# Designing a minibinder against a bacterial DUF1637 protein

Our target is a DUF1637 domain-containing protein from Bacteria.

Target sequence: MVGEVKNAAGLVFAKDKFNVVKKAGVKGDLITKHNHAEAYIIFTVVKGAVRVFLNDEEIHDLIPGDILYFDGDNYINVEFLEDGEFFVTLIDK

Starting binder: QNITLTEEVIRKAFEKNPDALLEIVRQADEEGFFDPLTKKARKRFDELLEKVKNGEDTEEERKEFFRLAQQGLAVNWFSEEGAPHREAFAKILQ

Co-folded model of the target and the binder:
């Protein structure tokens, strides 16, 4: 088969040029500020709502169907505004 | 035990007890904490980890190791899976 379908939290795909991870959380959960200097980041919300902080000051409140791109040199932290789920695609530069 | 995980905190833990810090990293890696590291970043992290384990790292390589270790530990740091690692860090930093 040439296609793979996955949706479980954790490591979704680990490929030569990209990884995809899925994160699930509950309202109030936090993700510690960090970056991924060697990657471009695509952040895709599929359930609930999350608040994304980029470099402490740029704030995006994201809901299902929203997709956010940023260069991984920038720092991200996240707050779950509702019980939620999102994918992060990390693409090698 | 709500330690904010920064490169500086990792550096301080390493200075106080390098073997304990490296064991935290090893356990967290086994648990999938480092899954976000792409193939390139993973390869670089593994190279640096071996140098640090063998005492062969430069100061710049050690800083780069702390940066990549922080990237791996960060996402699950405050989740339930991160609690034992937060406790272990707190013990090192006492």
């Amino acid at each position: 088969m040439v296609g793979e379908v996955k949706n479980a939290a954790g490591l979704v795909f680990a490929k030569d040029k990209f990884n995809v991870v899925k994160k699930a959380g509950v309202k109030g959960d936090l993700i510690t500020k960090h970056n991924h200097a060697e990657a471009y980041i695509i952040f895709t919300v599929v359930k609930g709502a999350v608040r994304v902080f980029l470099n402490d000051e740029e704030i995006h409140d994201l809901i299902p169907g929203d997709i956010l791109y940023f260069d991984g040199d920038n720092y991200i932290n996240v707050e779950f505004l509702e019980d939620g789920e999102f994918f992060v695609t990390l693409i090698d530069k | 035990q709500n330690i904010t995980l920064t490169e500086e905190v990792i550096r301080k833990a390493f200075e106080k007890n390098p073997d304990a810090l490296l064991e935290i990293v090893r356990q967290a890696d086994e648990e999938g904490f480092f899954d976000p590291l792409t193939k390139k970043a993973r390869k670089r992290f593994d190279e640096l980890l071996e140098k640090v384990k063998n005492g062969e790292d430069t100061e710049e390589e050690r800083k780069e190791f702390f940066r990549l270790a922080q990237q791996g530990l960060a996402v699950n740091w405050f989740s339930e899976e991160g609690a034992p690692h937060r406790e272990a860090f707190a013990k090192i930093l006492q």

Every structure and binding outcome here comes from computation, not measurement.

## Trial 1

We begin with three binder mutations: Pro36 to Tyr, Phe78 to Asn and Ser79 to Trp. The variant ranks worse. Tyr36 trades the target's Leu90 for Lys23, Asn78 hydrogen-bonds to target Thr32, and Trp79 spreads across a patch including Lys23, Ile31 and Phe80. We cannot tell which loop change costs us. The starting binder remains the parent, our best design so far, until something outranks it.

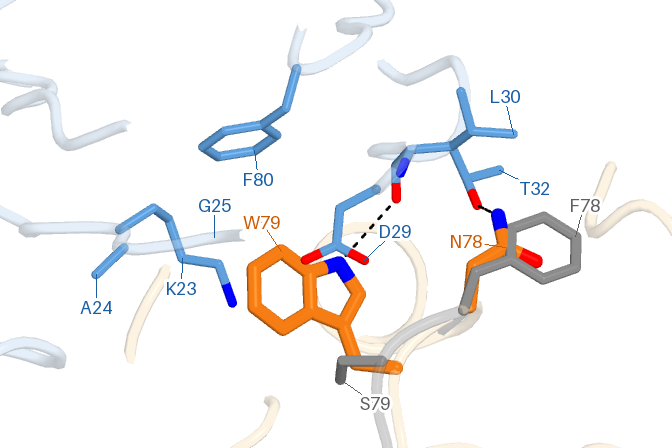
Ser79 to Trp and Phe78 to Asn near target Lys23, Thr32 and Phe80, with old side chains gray, new ones orange and target residues blue. Only one of the repeated predictions is pictured each time, with dashes for its possible hydrogen bonds; the text follows the consensus of the predictions, so the two can differ.

## Trial 2

Next come Leu5 to Ile, Leu37 to Ile and Lys40 to Arg. Predicted binding is far weaker, and the binder cannot be placed reliably. In the parent, Leu37's backbone hydrogen-bonds to target Asn19, while Lys40 meets target Asp92 and Lys93. Conservative swaps still alter branching and reach, which may matter here.

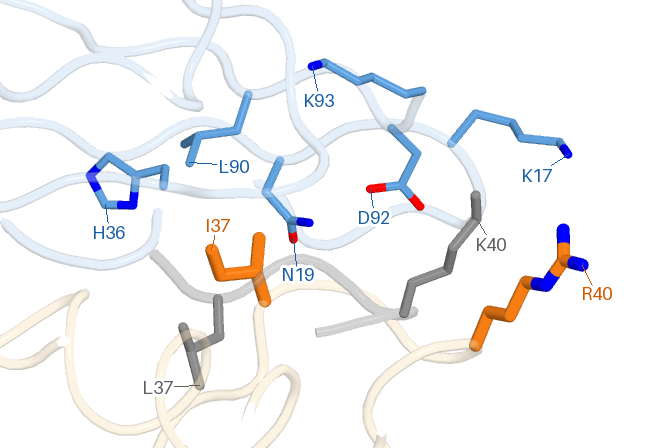
Leu37 to Ile and Lys40 to Arg, with target Asn19, Asp92 and Lys93.

## Trial 3

Now take Val75 to His, in the loop after helix 4. The predicted effect is negative. Valine rests against the target's Lys23 and Ile31; histidine leaves Ile31 and hydrogen-bonds to target His34 and His36. Those polar contacts apparently fail to repay the lost hydrophobic packing.

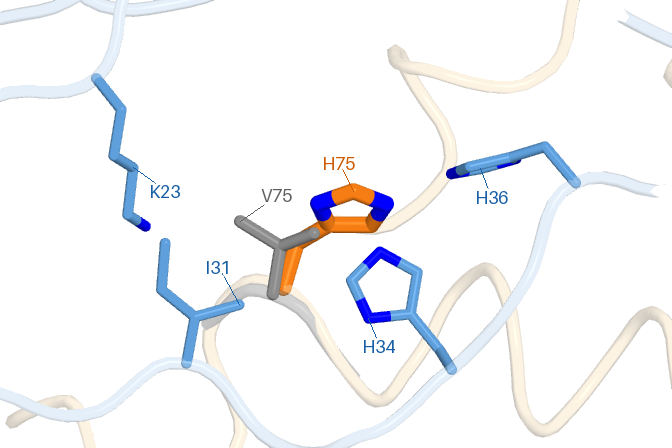
Val75 to His among target Lys23, Ile31, His34 and His36.

## Trial 4

What about Leu5 to Ser? It ranks far worse, although either residue only grazes the target. Elsewhere, binder Gln70 and Gln71 lose their respective hydrogen bonds to target Lys33 and Asn35, and Val75 leaves Ile31. New contacts form too, so perhaps leucine helps hold the binder in position.

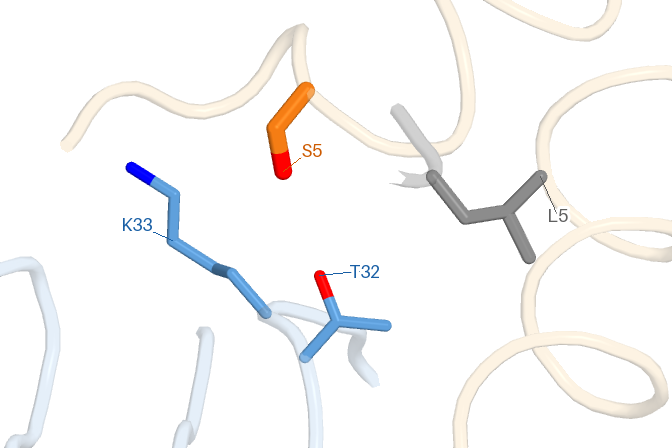
Leu5 to Ser near target Thr32 and Lys33, with the old binder overlaid on the new pose.

## Trial 5

With Asp35 to Ile, the modelled interaction gets much weaker. This loop aspartate lies against target Leu11 and hydrogen-bonds through its backbone to Asn19. Isoleucine keeps neither contact, possibly because its branched side chain favors another loop shape.

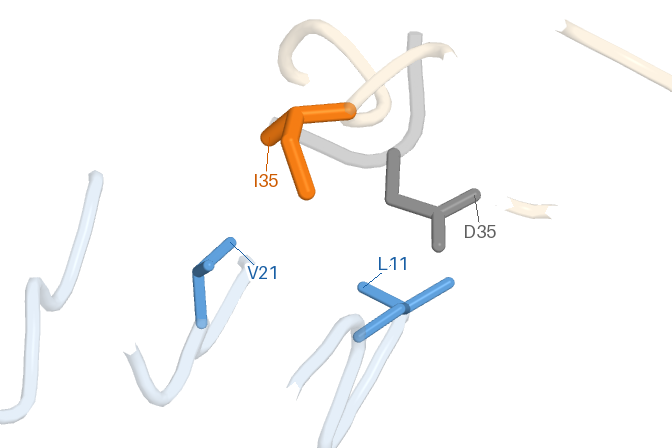
Asp35 to Ile beside target Leu11 and Val21.

## Trial 6

Lys39 to Pro, in helix 3, is predicted to impair binding severely, leaving no dependable model of the complex. Lysine forms a salt bridge with target Asp16. Proline has no charge to offer and constrains the backbone; either could contribute.

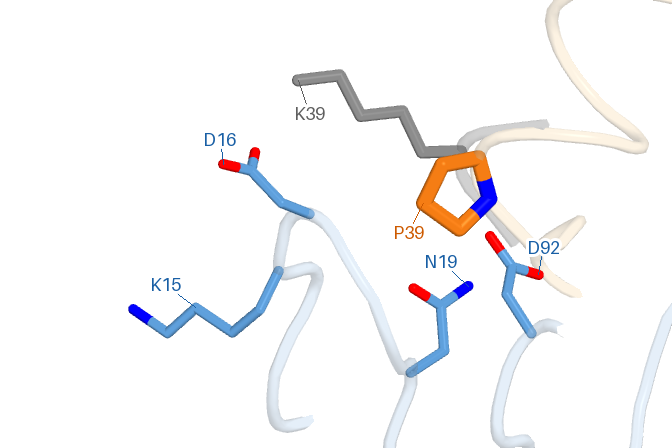
Lys39 to Pro, with target Asp16, Asn19 and Asp92.

## Trial 7

We move to helix 4 for Gln71 to Met. This ranks better and becomes the parent. Glutamine hydrogen-bonds to target Asn35, whereas methionine settles against His36, and binder Thr38 picks up target Phe18. A flexible, nonpolar side chain plausibly suits the histidine ring well enough to offset the lost bond.

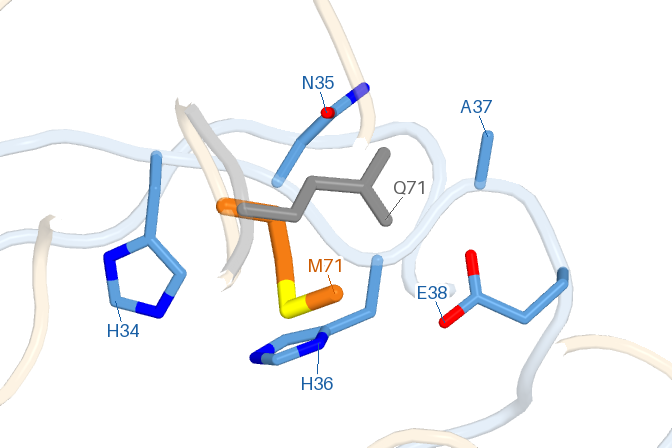
Gln71 to Met alongside target His34, Asn35 and His36.

## Trial 8

Here we combine Thr38 to Ser, Lys39 to Arg and Val75 to Phe. The predicted effect is strongly negative, with no trustworthy placement of the binder. In the parent, Thr38 contacts target Phe18, Asn19, Leu90 and Asp92, Lys39 pairs with Asp16, and Val75 meets Lys23, Ile31 and His34. Any of the mutations could be responsible.

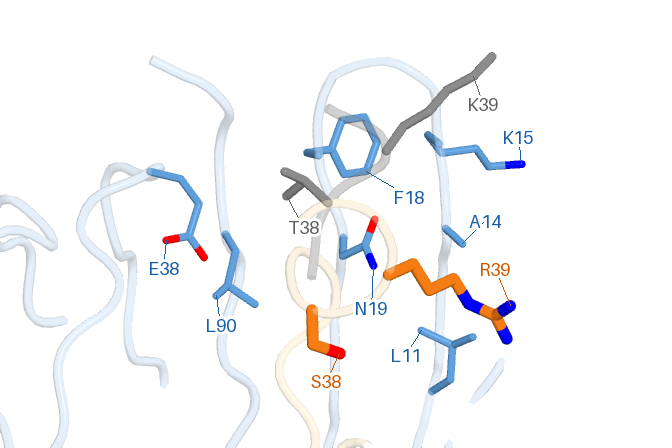
Lys39 to Arg and Thr38 to Ser, overlaid on the parent's pose near target Phe18, Asn19 and Leu90.

## Trial 9

Now we see Val75 to Phe alone. It ranks far worse, again without a reliable bound arrangement. So this mutation is enough to upset the current parent, perhaps because the ring cannot fit beside target Ile31 and His34 with the binder's other side chains as they are.

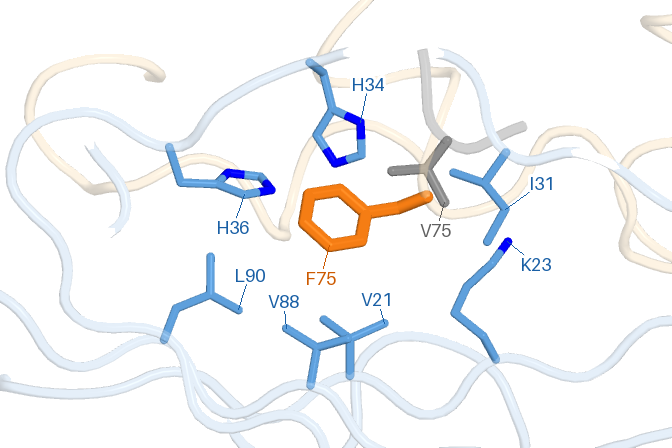
Val75 to Phe amid target Val21, Lys23, Ile31 and His34.

## Trial 10

Glu7 to Asp, Pro36 to Leu and Lys40 to Glu arrive together. Predicted binding is much weaker, and the new contacts cannot be established. The parent's Pro36 leans on target Leu90, and Lys40 bonds to the backbone of Lys93. A negative charge near target Asp92 is one suspect; losing proline's rigidity is another.

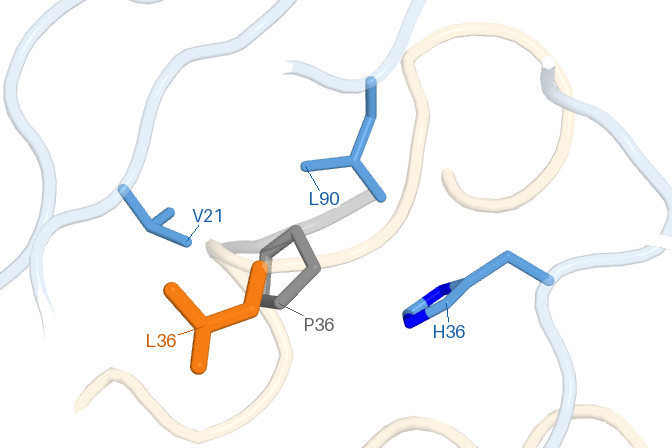
Pro36 to Leu, superimposed on the parent's pose beside target Val21, His36 and Leu90.

## Trial 11

Consider Thr38 to Ser, Lys39 to Arg and Gln70 to Asn. The combination ranks far worse. Arg39 still pairs with target Asp16, and Asn70 retains the bond to Lys33. But Ser38, lacking threonine's methyl group, loses its packing and its bond to target Asp92, while binder Asp35 releases Asn19. That loop appears to loosen.

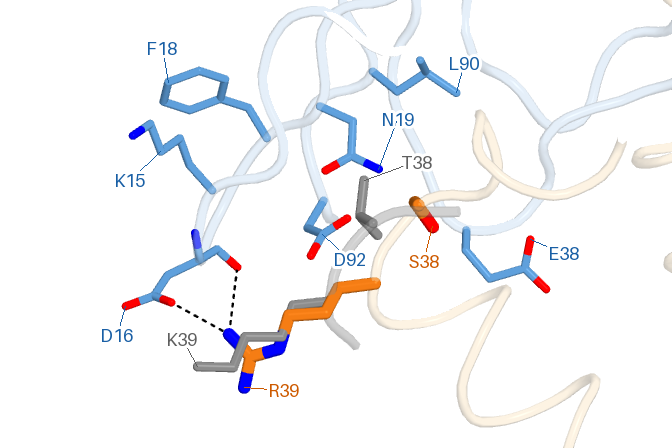
Thr38 to Ser and Lys39 to Arg, with target Asp16, Leu90 and Asp92.

## Trial 12

With just Lys39 to Arg, the modelled interaction gets far weaker. The salt bridge to target Asp16 gives way to a hydrogen bond with its backbone, and binder Thr38 slips off Phe18 and Asn19. The charge is unchanged, so arginine's larger head is the likelier problem.

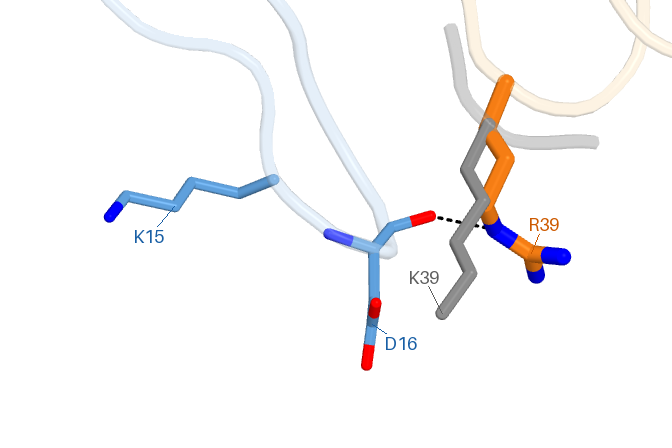
Lys39 to Arg beside target Lys15 and Asp16.

## Trial 13

Pro36 to Thr is predicted to impair binding. Threonine keeps target Leu90 and adds Val21 and His36, but binder Thr38 loses Phe18 and Gln70 loses His34. Proline's value may lie in shaping the loop for its neighbors.

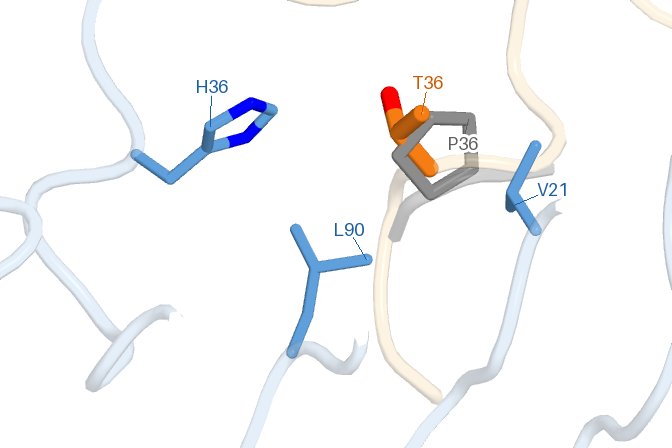
Pro36 to Thr near target Val21, His36 and Leu90.

## Trial 14

Now Gln70 to Asn comes by itself. Predicted binding is stronger, so we carry it forward with Met71. The shorter amide keeps its bond to the backbone of target Lys33 while giving up His34. Meanwhile, binder Glu7 gains a hydrogen bond to target Tyr75, and binder Arg67 nestles against Asn35. Shortening this side chain may let helices 1 and 4 sit more snugly.

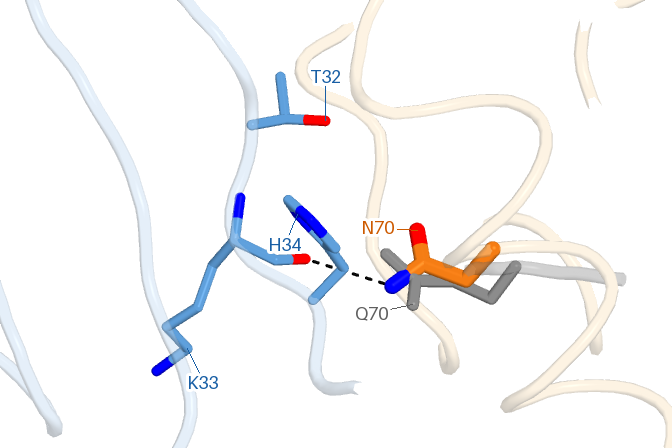
Gln70 to Asn alongside target Thr32, Lys33 and His34.

## Trial 15

We try Glu7 to Phe, Arg67 to His and Val75 to Tyr. The result ranks far worse. Tyr75 reaches target Ile31, His34, His36 and Val88, but Phe7 loses the bond to the target's own Tyr75. His67 gives up both target Asn35 and a salt bridge with Glu38. These polar losses may outweigh the added packing.

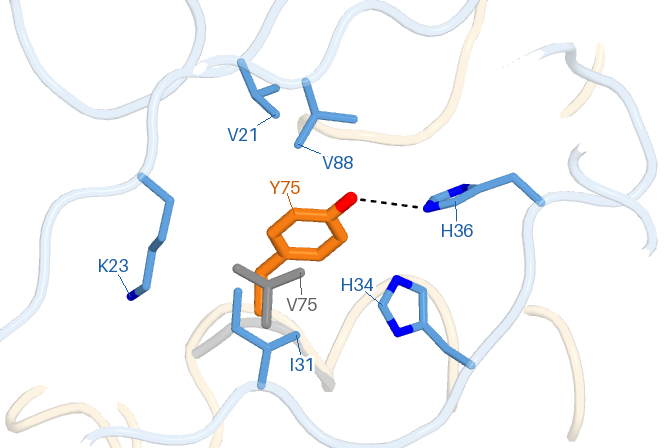
Val75 to Tyr among target Ile31, His34, His36 and Val88.

## Trial 16

For Lys40 to Gln, Glu64 to Asn and Met71 to Tyr, the predicted effect is sharply negative, and no convincing complex emerges. Neutralizing Glu64 should ease repulsion from target Glu38. However, Gln40 removes a positive charge beside target Asp92, and Tyr71 might crowd His36. We cannot separate these effects.

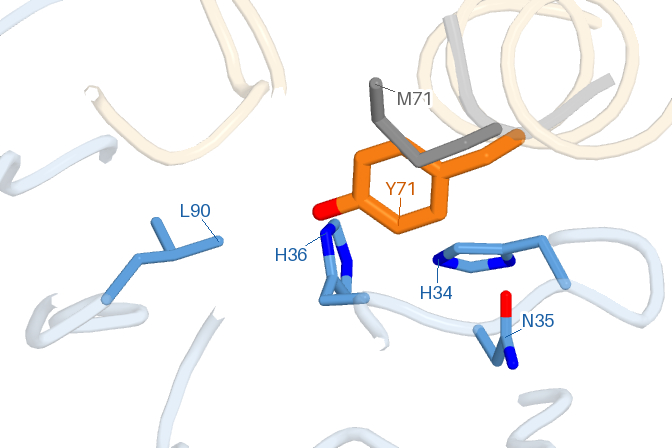
Met71 to Tyr, overlaid on the parent's pose near target His34, Asn35 and His36.

## Trial 17

We revisit Lys39 to Arg, now in the parent carrying Asn70. It ranks worse. The salt bridge to target Asp16 survives, but binder Asp35 loses Leu11 and Asn19, and Pro36 shifts from Leu90 to Leu11. Again, arginine seems to disturb the preceding loop.

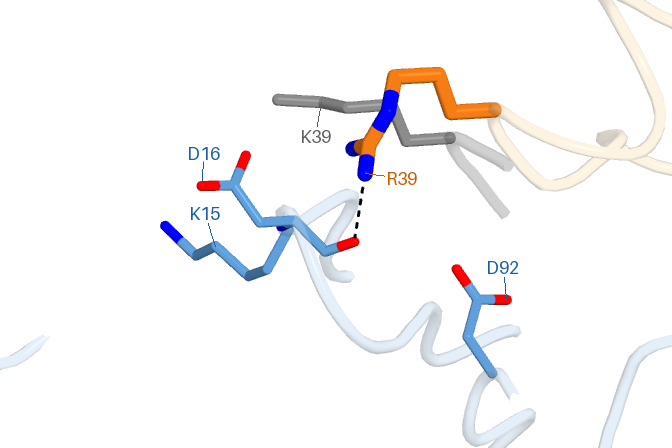
Lys39 to Arg with target Lys15, Asp16 and Asp92.

## Trial 18

Next are Ala41 to Gly, Met71 to Ala and Val75 to Phe. The modelled interaction gets stronger, and all three enter the parent. Gly41 and Ala71 largely withdraw from target Glu38 and His36, respectively. Phe75 keeps target Lys23 and Ile31, extends to Val21 and Phe86, and bonds through its backbone to Lys23.

Remember that phenylalanine ranks far worse in trial 9. The smaller side chains may now make room for it, although Asn70 also differs, and no variant isolates the cause.

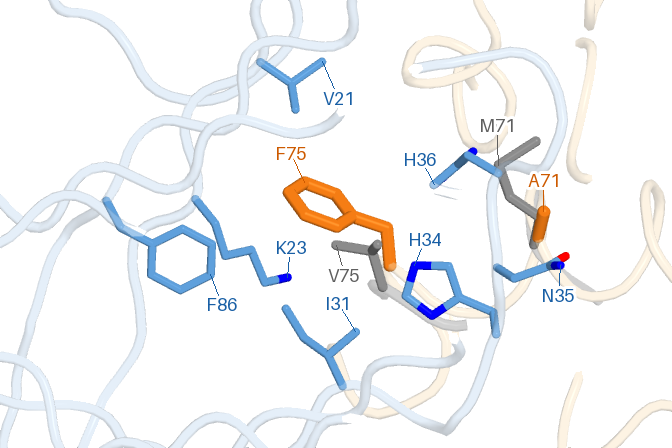
Val75 to Phe and Met71 to Ala, with target Val21, Ile31, His36 and Phe86.

## Trial 19

Take Glu7 to Phe, Asn70 to Ile and Trp77 to Ala. Predicted binding is far weaker, and the binder's position becomes uncertain. The new side chains at 7 and 70 cannot hydrogen-bond to target Tyr75 and Lys33. Trp77 only brushes target Thr32, but might support the binder's own fold.

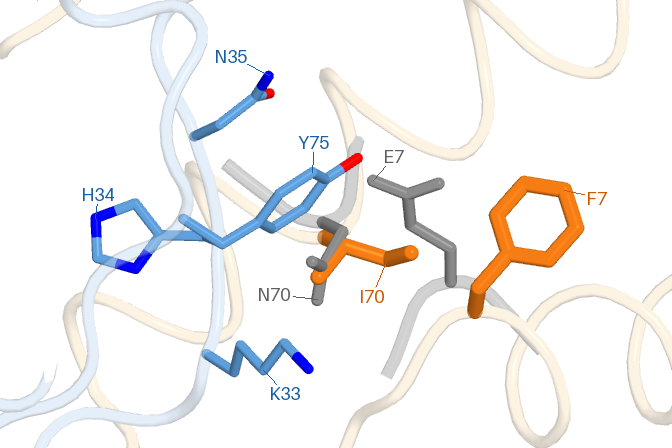
Asn70 to Ile and Glu7 to Phe, superimposed on the parent's pose near target Lys33 and Tyr75.

## What this target wants

Our best design comes from trial 18. It carries Ala41 to Gly, Gln70 to Asn, Gln71 to Ala and Val75 to Phe, ranks far better than the start, and has a confidently predicted interface.

Final binder: QNITLTEEVIRKAFEKNPDALLEIVRQADEEGFFDPLTKKGRKRFDELLEKVKNGEDTEEERKEFFRLANAGLAFNWFSEEGAPHREAFAKILQ

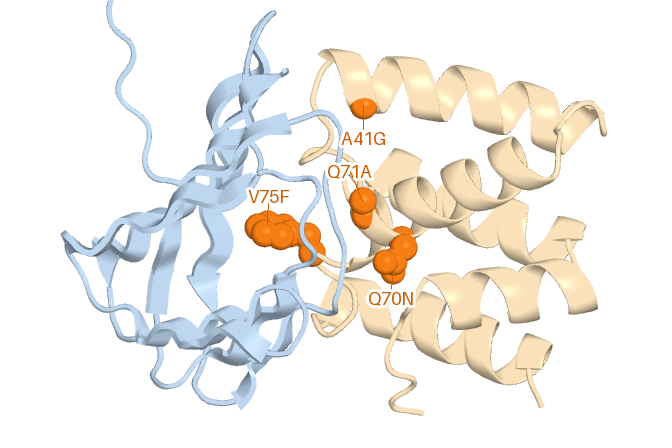
The final complex, with the target pale blue, the binder pale orange and side chains that differ from the start as orange spheres.

The predictions favor keeping binder positions 35 to 40 intact. Asp35 and Leu37 offer backbone hydrogen bonds to target Asn19, rigid Pro36 rests on Val21, and Thr38 fits against Leu90 while bonding to Asp92. Lysines at 39 and 40 meet the target's acidic Asp16 and Asp92.

They also favor polar partners elsewhere: Glu7 for target Tyr75, Arg67 for Asn35 and Glu38, and a short amide at 70 for the Lys33 backbone. At binder position 75, phenylalanine suits the target's hydrophobic Val21, Ile31 and Phe86, but we see it favored only alongside Gly41, Asn70 and Ala71.

What should we avoid in the binder? The predictions argue against arginine or proline at 39, isoleucine at 35, replacing Pro36, serine at 5, histidine at 75, and a large ring at 75 while Met71 remains. Extra contacts alone are a poor guide, so judge each side chain together with its neighbors.